# Reshaping a nanobody against a DUF29 protein

The target is a DUF29 domain-containing protein from the cyanobacterium Microcystis, and the sequence here may be just one domain of it. The site of interest combines short helical stretches with loops, including the C-terminal tail.

Target sequence: METNLYEQDYYLWLEKTISLLENRQFSELDLENLIEEIKDMSRRERQKLESLLTKLLEHLLKLTYWQSKRDYNKNKWRREILNFRIQIKRIISNKKDGTYNTNLASYLTEILEQCYEDACHLFVEGYGIDKRLLSATPMGAIDQILDENWFPEFLGED

The binder is a 122-residue nanobody with three binding loops, CDR1, CDR2 and CDR3.

Starting sequence: QVQLVESGGGLVQPGGSLRLSCAASGFTSSPEAMGWYRQAPGKQRELVARFIGRGDIDYADSVKGRFTISGDNAKNTVYLQMNSLKPEDTAVYYCNARRVAPGGGGKIDKYWGQGTQVTVSS

Modelled complex:
């Protein structure tokens, strides 16, 4: 295990590792650290998607429920929602053609219910609404939640 | 079938009080918001008081300090206590309920009662 380069100069370790792979010098690879980096990439990407989806859902709840703050904040919240949607789409889009990565898109659907529950918890803790009044299910499927042209209706809309 | 039934309206002298009740039935779960609106002859319907469960409460400026909205979860009922009534409060008062549609893509279902007349006059 070549732990000194990985720990001392990560950028140089990356360049060396890429060069060894391109030249098919597999016996020279720092396999232990390379395997861990691949595992960490997947974990970091999933954690970022969870965080972004939870924040997106929390802001969608604000648009539906938060009567007293809506008039001052709805344009700001809509802009923040757009930003969360853009960031999620960048993570799940294939570099080559911009279509969604099937595994990452499926992951969003898998975590939707948990992220919604977390968003409800954060919303209640921040703003004091009775959790029993929040819808028990997410406001829509992932495709609708990510749709830039869609926003939930406001509960207090006259 | 969802139904909202208002009661408690009537004729009262200026300075008097009335308590309106709205009984909600036909909901599979409690509505997320309930409130009262009113409409005087020749005028648009206006919000009087509304709450989202036990969260935010919104009163029209003209009724603040005189009217109080409250609820009774055991009976699926919302009340409007109207004190210090003025001739300007004369209107048909409507109960309103709102639900986030279950599985409904962020849509809000709105329900209205038939109204109860409140008349404030000497």
């Amino acid at each position: 295990m070549e732990t000194n380069l990985y720990e001392q100069d990560y950028y140089l370790w990356l360049e060396k590792t890429i060069s060894l792979l391109e030249n098919r010098q597999f016996s020279e690879l720092d396999l232990e650290n390379l395997i861990e980096e691949i595992k960490d990439m997947s974990r970091r990407e999933r954690q970022k998607l969870e965080s972004l989806l939870t924040k997106l859902l929390e802001h969608l709840l604000k648009l539906t429920y938060w009567q007293s703050k809506r008039d001052y904040n709805k344009n700001k919240w809509r802009r923040e929602i757009l930003n969360f949607r853009i960031q999620i789409k960048r993570i799940i889009s294939n570099k080559k053609d911009g279509t969604y990565n099937t595994n990452l898109a499926s992951y969003l659907t898998e975590i939707l219910e948990q992220c919604y529950e977390d968003a409800c918890h954060l919303f209640v803790e921040g703003y004091g609404i009775d959790k029993r009044l929040l819808s028990a299910t997410p406001m829509g499927a992932i495709d609708q939640i990510l749709d830039e042209n869609w926003f939930p209706e406001f509960l207090g809309e006259d | 079938q969802v139904q909202l039934v208002e009661s408690g309206g009537g004729l009262v002298q200026p300075g008097g009080s009335l308590r309106l009740s709205c009984a909600a039935s036909g909901f599979t779960s409690s509505p997320e918001a309930m409130g009262w609106y009113r409409q005087a002859p020749g005028k648009q319907r206006e919000l009087v008081a509304r709450f989202i469960g036990r969260g935010d409460i919104d009163y029209a400026d003209s009724v603040k300090g005189r009217f109080t909205i409250s609820g009774d979860n055991a009976k699926n009922t919302v009340y409007l206590q109207m004190n210090s009534l003025k001739p300007e409060d004369t209107a048909v008062y409507y109960c309103n309920a709102r639900r986030v549609a279950p599985g409904g893509g962020g849509k809000i279902d709105k329900y209205w009662g038939q109204g109860t007349q409140v008349t404030v006059s000497s």

Residues are numbered sequentially along each chain, without an antibody numbering scheme. Every structure and binding outcome below comes from prediction, and nothing is measured. Each design makes one or two swaps in the parent sequence, meaning the best one so far.

## 1. D56H and D58Y

Two CDR2 aspartates give way to aromatic side chains. The starting nanobody has no reliably modelled position on the target, so their contacts are unknown. Is the pair an upgrade for binding?

No, it's a predicted downgrade. This design has no dependable placement either, so contacts can't explain the result.

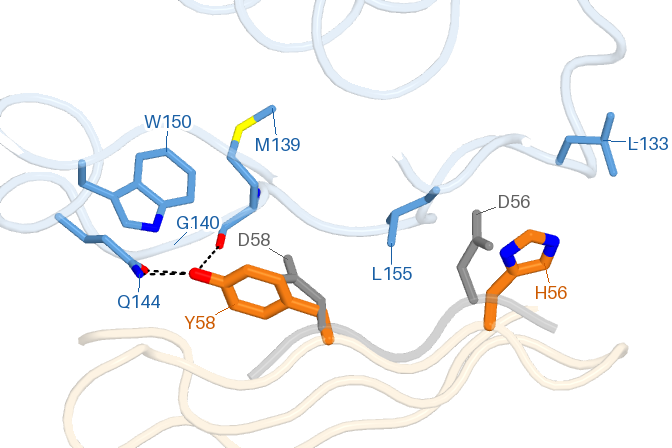
D56H and D58Y, with the old binder overlaid on the new pose, show old side chains in gray, new ones in orange and target residues, including L133, W150 and L155, in blue. Throughout, dashed lines are the polar contacts of just the one model drawn; a bond that most other predictions lack is treated as absent in the text.

## 2. G105I and G106L

These swaps put bulky hydrophobic groups on neighbouring CDR3 glycines, whose partners are also unknown. Do they weaken the interaction?

Yes, the predicted interaction weakens, and the placement stays uncertain. Lost loop flexibility is one possible cause.

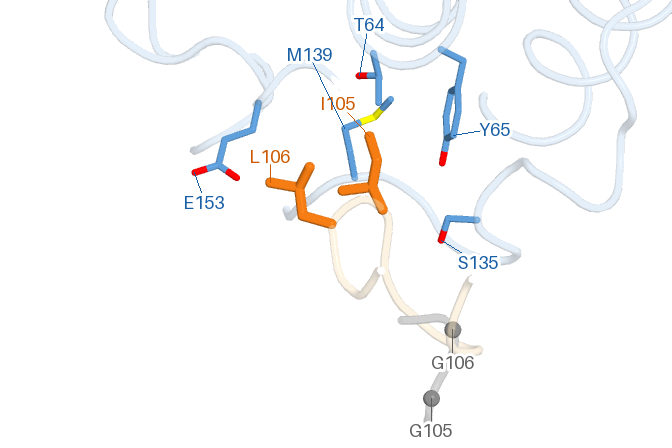
G105I and G106L appear with target Y65, M139 and E153, the old binder overlaid on the new pose.

## 3. R98K

R98, at the base of CDR3, has no established contacts. Lysine keeps its positive charge on a smaller tip. What's the verdict on R98K?

Unfavourable, with weaker predicted binding. No trustworthy interface emerges to say why.

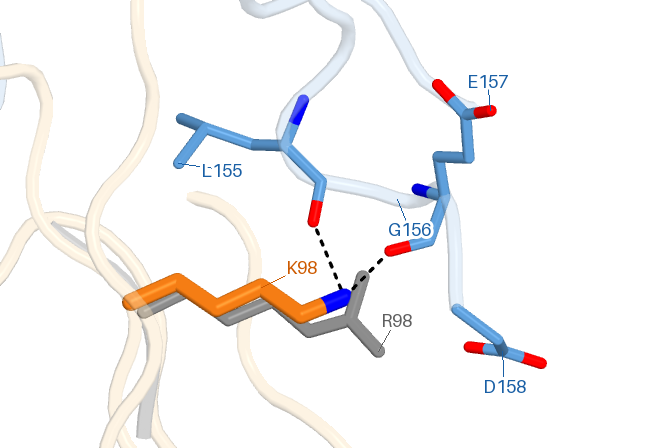
R98K is shown with target L155, G156, E157 and D158.

## 4. R50E and G105L

R50E reverses a charge in CDR2, while G105L adds bulk in CDR3. Neither old residue has a known partner. Is this an upgrade over the parent sequence?

No, it's computed to be a downgrade. The nanobody still lacks a convincing position, and neither swap can be singled out.

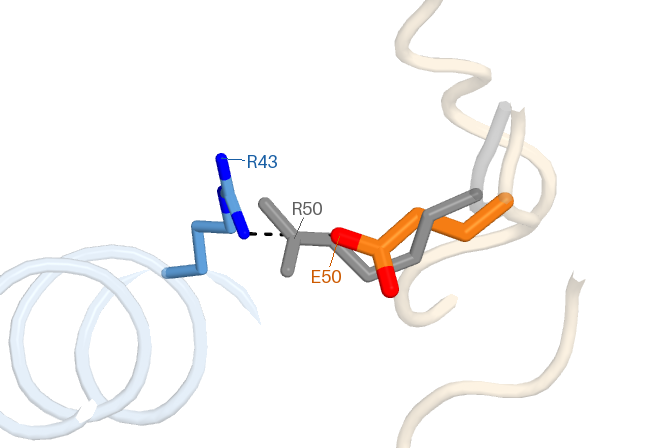
R50E is shown with target R43, the old binder overlaid on the new pose.

## 5. E32Q and R98K

R98K returns alongside E32Q, which neutralises a CDR1 glutamate. The old contacts at both positions are unknown. Does the combination weaken the interaction?

No, the predicted interaction tightens, and a credible interface appears. Q32 rests against target Y65, L133 and L155 and hydrogen-bonds to the L133 backbone. K98 lies along L155, bonds to the backbone of L155 and E157, and forms a salt bridge with D158.

R98K alone fared worse, so Q32 makes the difference in this background, probably because a neutral amide suits a hydrophobic patch better than a charge does. Whether it needs K98 is untested. Both swaps enter the parent sequence.

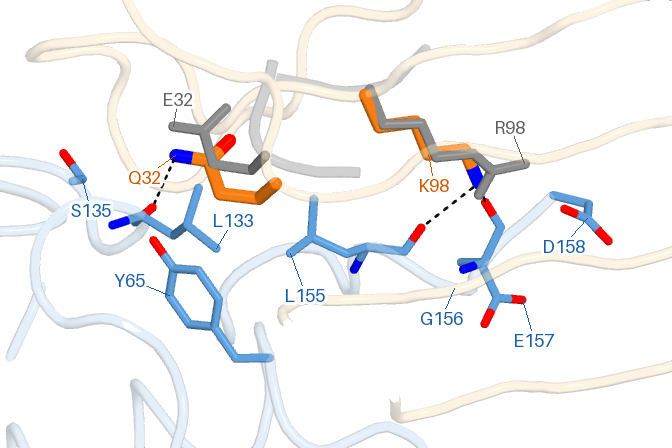
E32Q and R98K are shown with target Y65, L133, L155 and D158.

## 6. G105L

In the new parent, CDR3's G105 uses its backbone to hydrogen-bond with target Q144, W150 and the M139 backbone. What's the verdict on G105L alone?

Unfavourable: modelled binding weakens. Leucine adds packing against Q144 and W150 but gives up the bond to Q144. Binder G106 loses its bond to M139, and binder D56 loses one to Q67. New contacts from binder D58 to Q67 and N73 to L133 don't compensate. The side chain probably disturbs a close backbone fit.

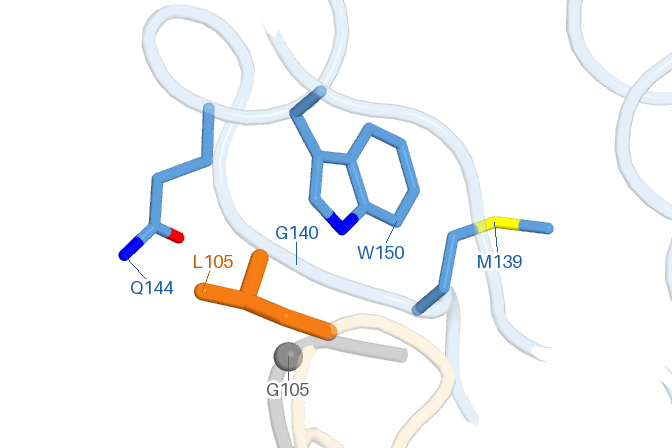
G105L is shown with target M139, G140, Q144 and W150.

## 7. I108F

I108 in CDR3 nestles against target E153, F154 and L155, and its backbone hydrogen-bonds to E153. Is I108F an upgrade?

No, it's a large predicted downgrade, and the nanobody's placement becomes uncertain. A rigid aromatic ring may not fit where isoleucine does.

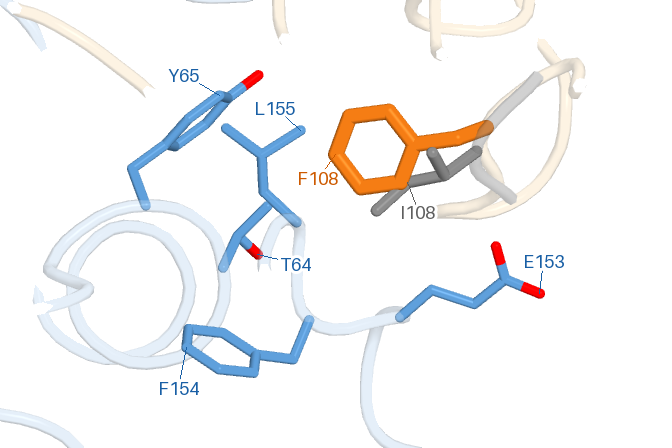
I108F is shown with target Y65, E153, F154 and L155.

## 8. G53L

G53 in CDR2 only grazes target I129 and L133. Does G53L weaken the interaction?

No, the computed interaction tightens. Leucine reaches target Y65, Y127, I129, L133 and L134, although binder Q32 stops packing against L133. The likely gain comes from covering a hydrophobic patch that glycine leaves open. L53 joins the parent sequence.

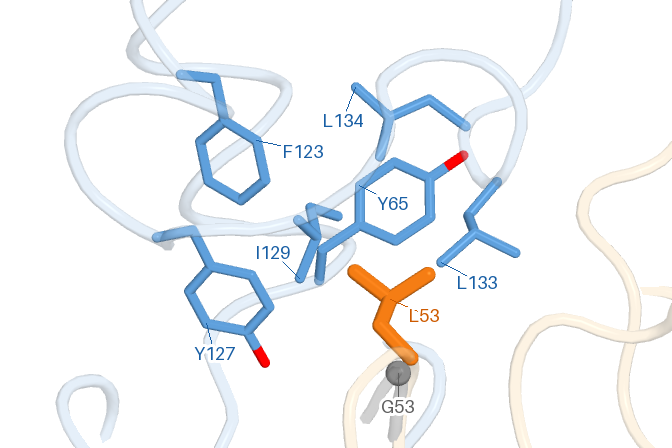
G53L is shown with target Y65, Y127, I129, L133 and L134.

## 9. L53A and P102A

L53 now fills that patch, while P102 in CDR3 just brushes target T137. What's the verdict on changing both to alanine?

Strongly unfavourable, with much weaker predicted binding. A53 only skims Y65 and L133, and A102 makes no lasting contact. Other contacts shuffle: binder Q32 trades Y65 for L133, and D58 replaces R50 in bonding to Q67. Lost leucine packing is the likely cause, given the earlier glycine comparison, but removing proline may contribute.

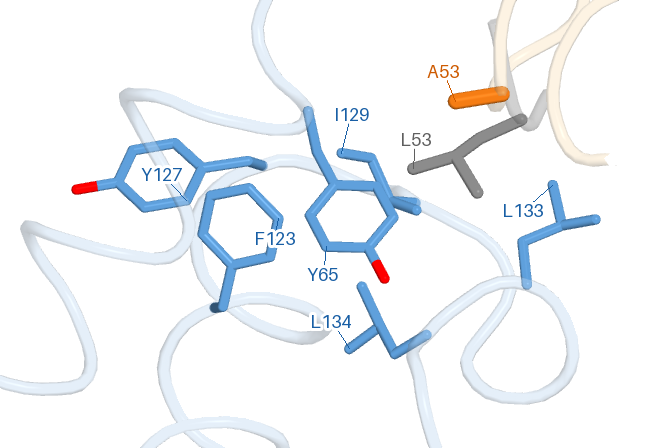
L53A is shown with target Y65, Y127, I129, L133 and L134.

## 10. D56K

D56 in CDR2 sits snugly against target Q67, S68 and Y127, hydrogen-bonding with each. Is D56K an upgrade over the parent sequence?

No, it's a steep predicted downgrade that leaves no reliable placement. Long, positive lysine presumably can't reproduce the bonds that a short carboxylate accepts.

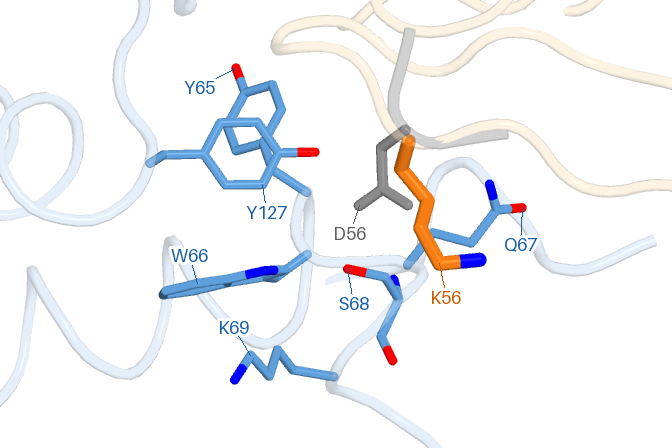
D56K, overlaid on the parent's pose, is shown with target Q67, S68 and Y127.

## 11. Q32Y and G105E

Q32 in CDR1 touches target Y65 and L155 and bonds to the L133 backbone. G105 in CDR3 bonds to M139, Q144 and W150. Do Q32Y and G105E weaken the interaction?

Yes, the predicted interaction weakens sharply, and the binding position is no longer clear. Tyrosine could crowd its site, or glutamate could upset the backbone fit, but this design can't separate the two.

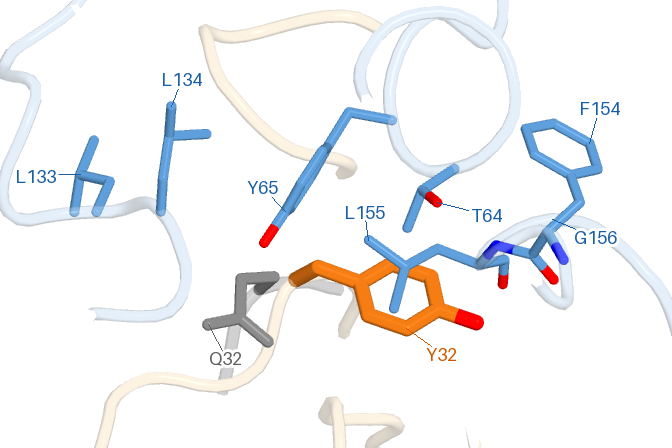
Q32Y, overlaid on the parent's pose, is shown with target Y65, L133 and L155.

## 12. I52V

I52 in CDR2 leans on target Q67, F154 and L155. What's the verdict on trimming one carbon with I52V?

Unfavourable, with weaker computed binding. Valine keeps Q67 and L155 but loses F154, and binder K98 loses its salt bridge to D158. Isoleucine's extra reach may help hold the target's tail in place.

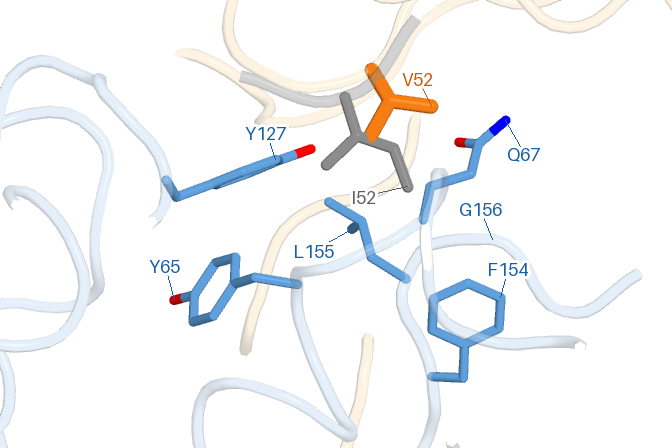
I52V is shown with target Q67, F154 and L155.

## 13. L53R and G104L

L53 covers the patch around target Y65, I129 and L133, while G104 in CDR3 has no consistent partner. Are L53R and G104L an upgrade?

No, they're a major predicted downgrade, with no dependable placement. Putting a charge on a hydrophobic patch is a plausible cause, though G104L may also restrict the loop.

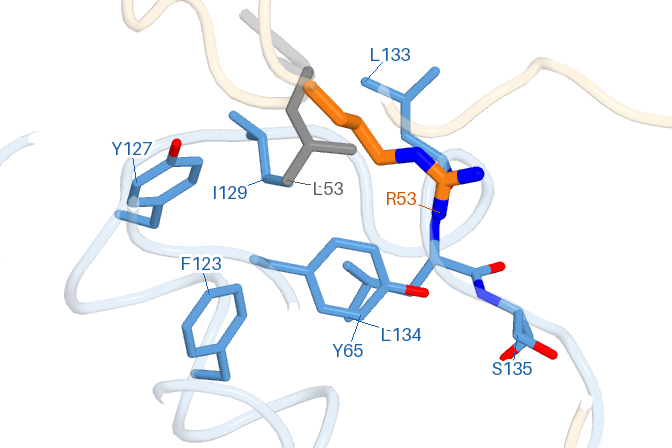
L53R, overlaid on the parent's pose, is shown with target Y65, I129, L133 and L134.

## 14. D56Y

This swap puts a neutral aromatic side chain in place of D56, the CDR2 partner of target Q67, S68 and Y127. Does D56Y weaken the interaction?

Yes, the modelled interaction weakens greatly, and the placement is again uncertain. Lysine and tyrosine differ in charge but are both larger than aspartate, which suggests this spot needs a compact hydrogen-bond acceptor.

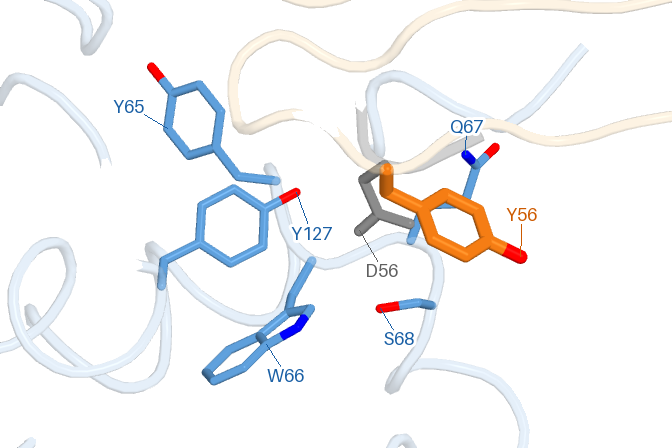
D56Y, overlaid on the parent's pose, is shown with target Q67, S68 and Y127.

## 15. R54K and D58I

In CDR2, R54 makes only glancing contact with target I129, and D58 rests against Q67. What's the verdict on R54K with D58I?

Favourable: predicted binding improves. K54 settles against I129, and I58 keeps the contact with Q67. Lysine's carbon chain may fit better, or isoleucine may be easier to bury than a charged aspartate. Neither is tested alone, and both are kept.

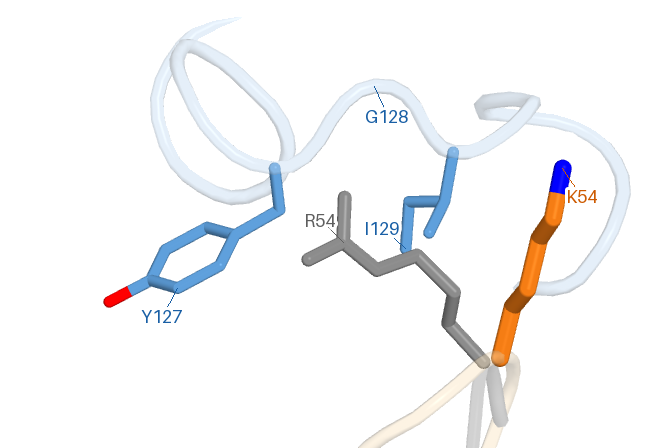
R54K is shown with target Y127, G128 and I129.

## What this target wants

Design 15 is the best overall, carrying E32Q, G53L, R54K, D58I and R98K. It is predicted to bind far better than the start, though confidence in its interface is only moderate.

Final sequence: QVQLVESGGGLVQPGGSLRLSCAASGFTSSPQAMGWYRQAPGKQRELVARFILKGDIIYADSVKGRFTISGDNAKNTVYLQMNSLKPEDTAVYYCNAKRVAPGGGGKIDKYWGQGTQVTVSS

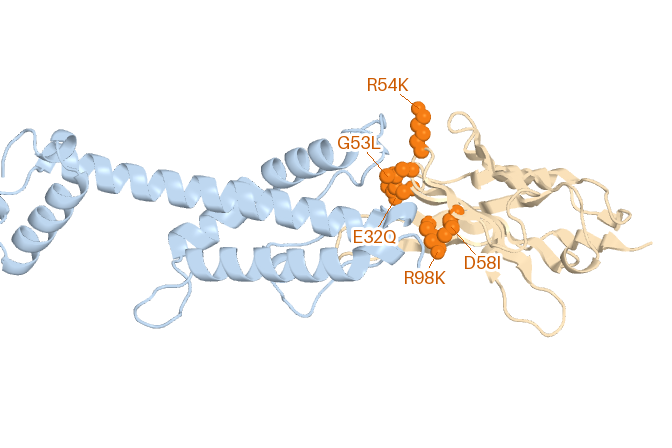
The final complex shows the target in pale blue, the binder in pale orange and side chains that differ from the start as orange spheres.

The predictions favour hydrophobic side chains of the right size around target Y65, I129, L133 and the F154–L155 stretch. On the binder, that means leucine at 53 and isoleucine at 52 and 108, with neutral glutamine at 32. K54 and I58 are favoured as a pair.

Polar contacts surround this core. Binder D56 bonds to target Q67 and S68, and the backbone of G105 and G106 pairs with M139. The acidic tail meets lysines, with K98 bridging to D158 and K107 to E153, although the latter position is never varied.

The predictions argue against shrinking the side chains at 52 or 53, putting phenylalanine at 108, placing large residues at 56, or adding a side chain at 105. Charge at 53 and tyrosine at 32 also look risky, but that evidence comes only from paired swaps.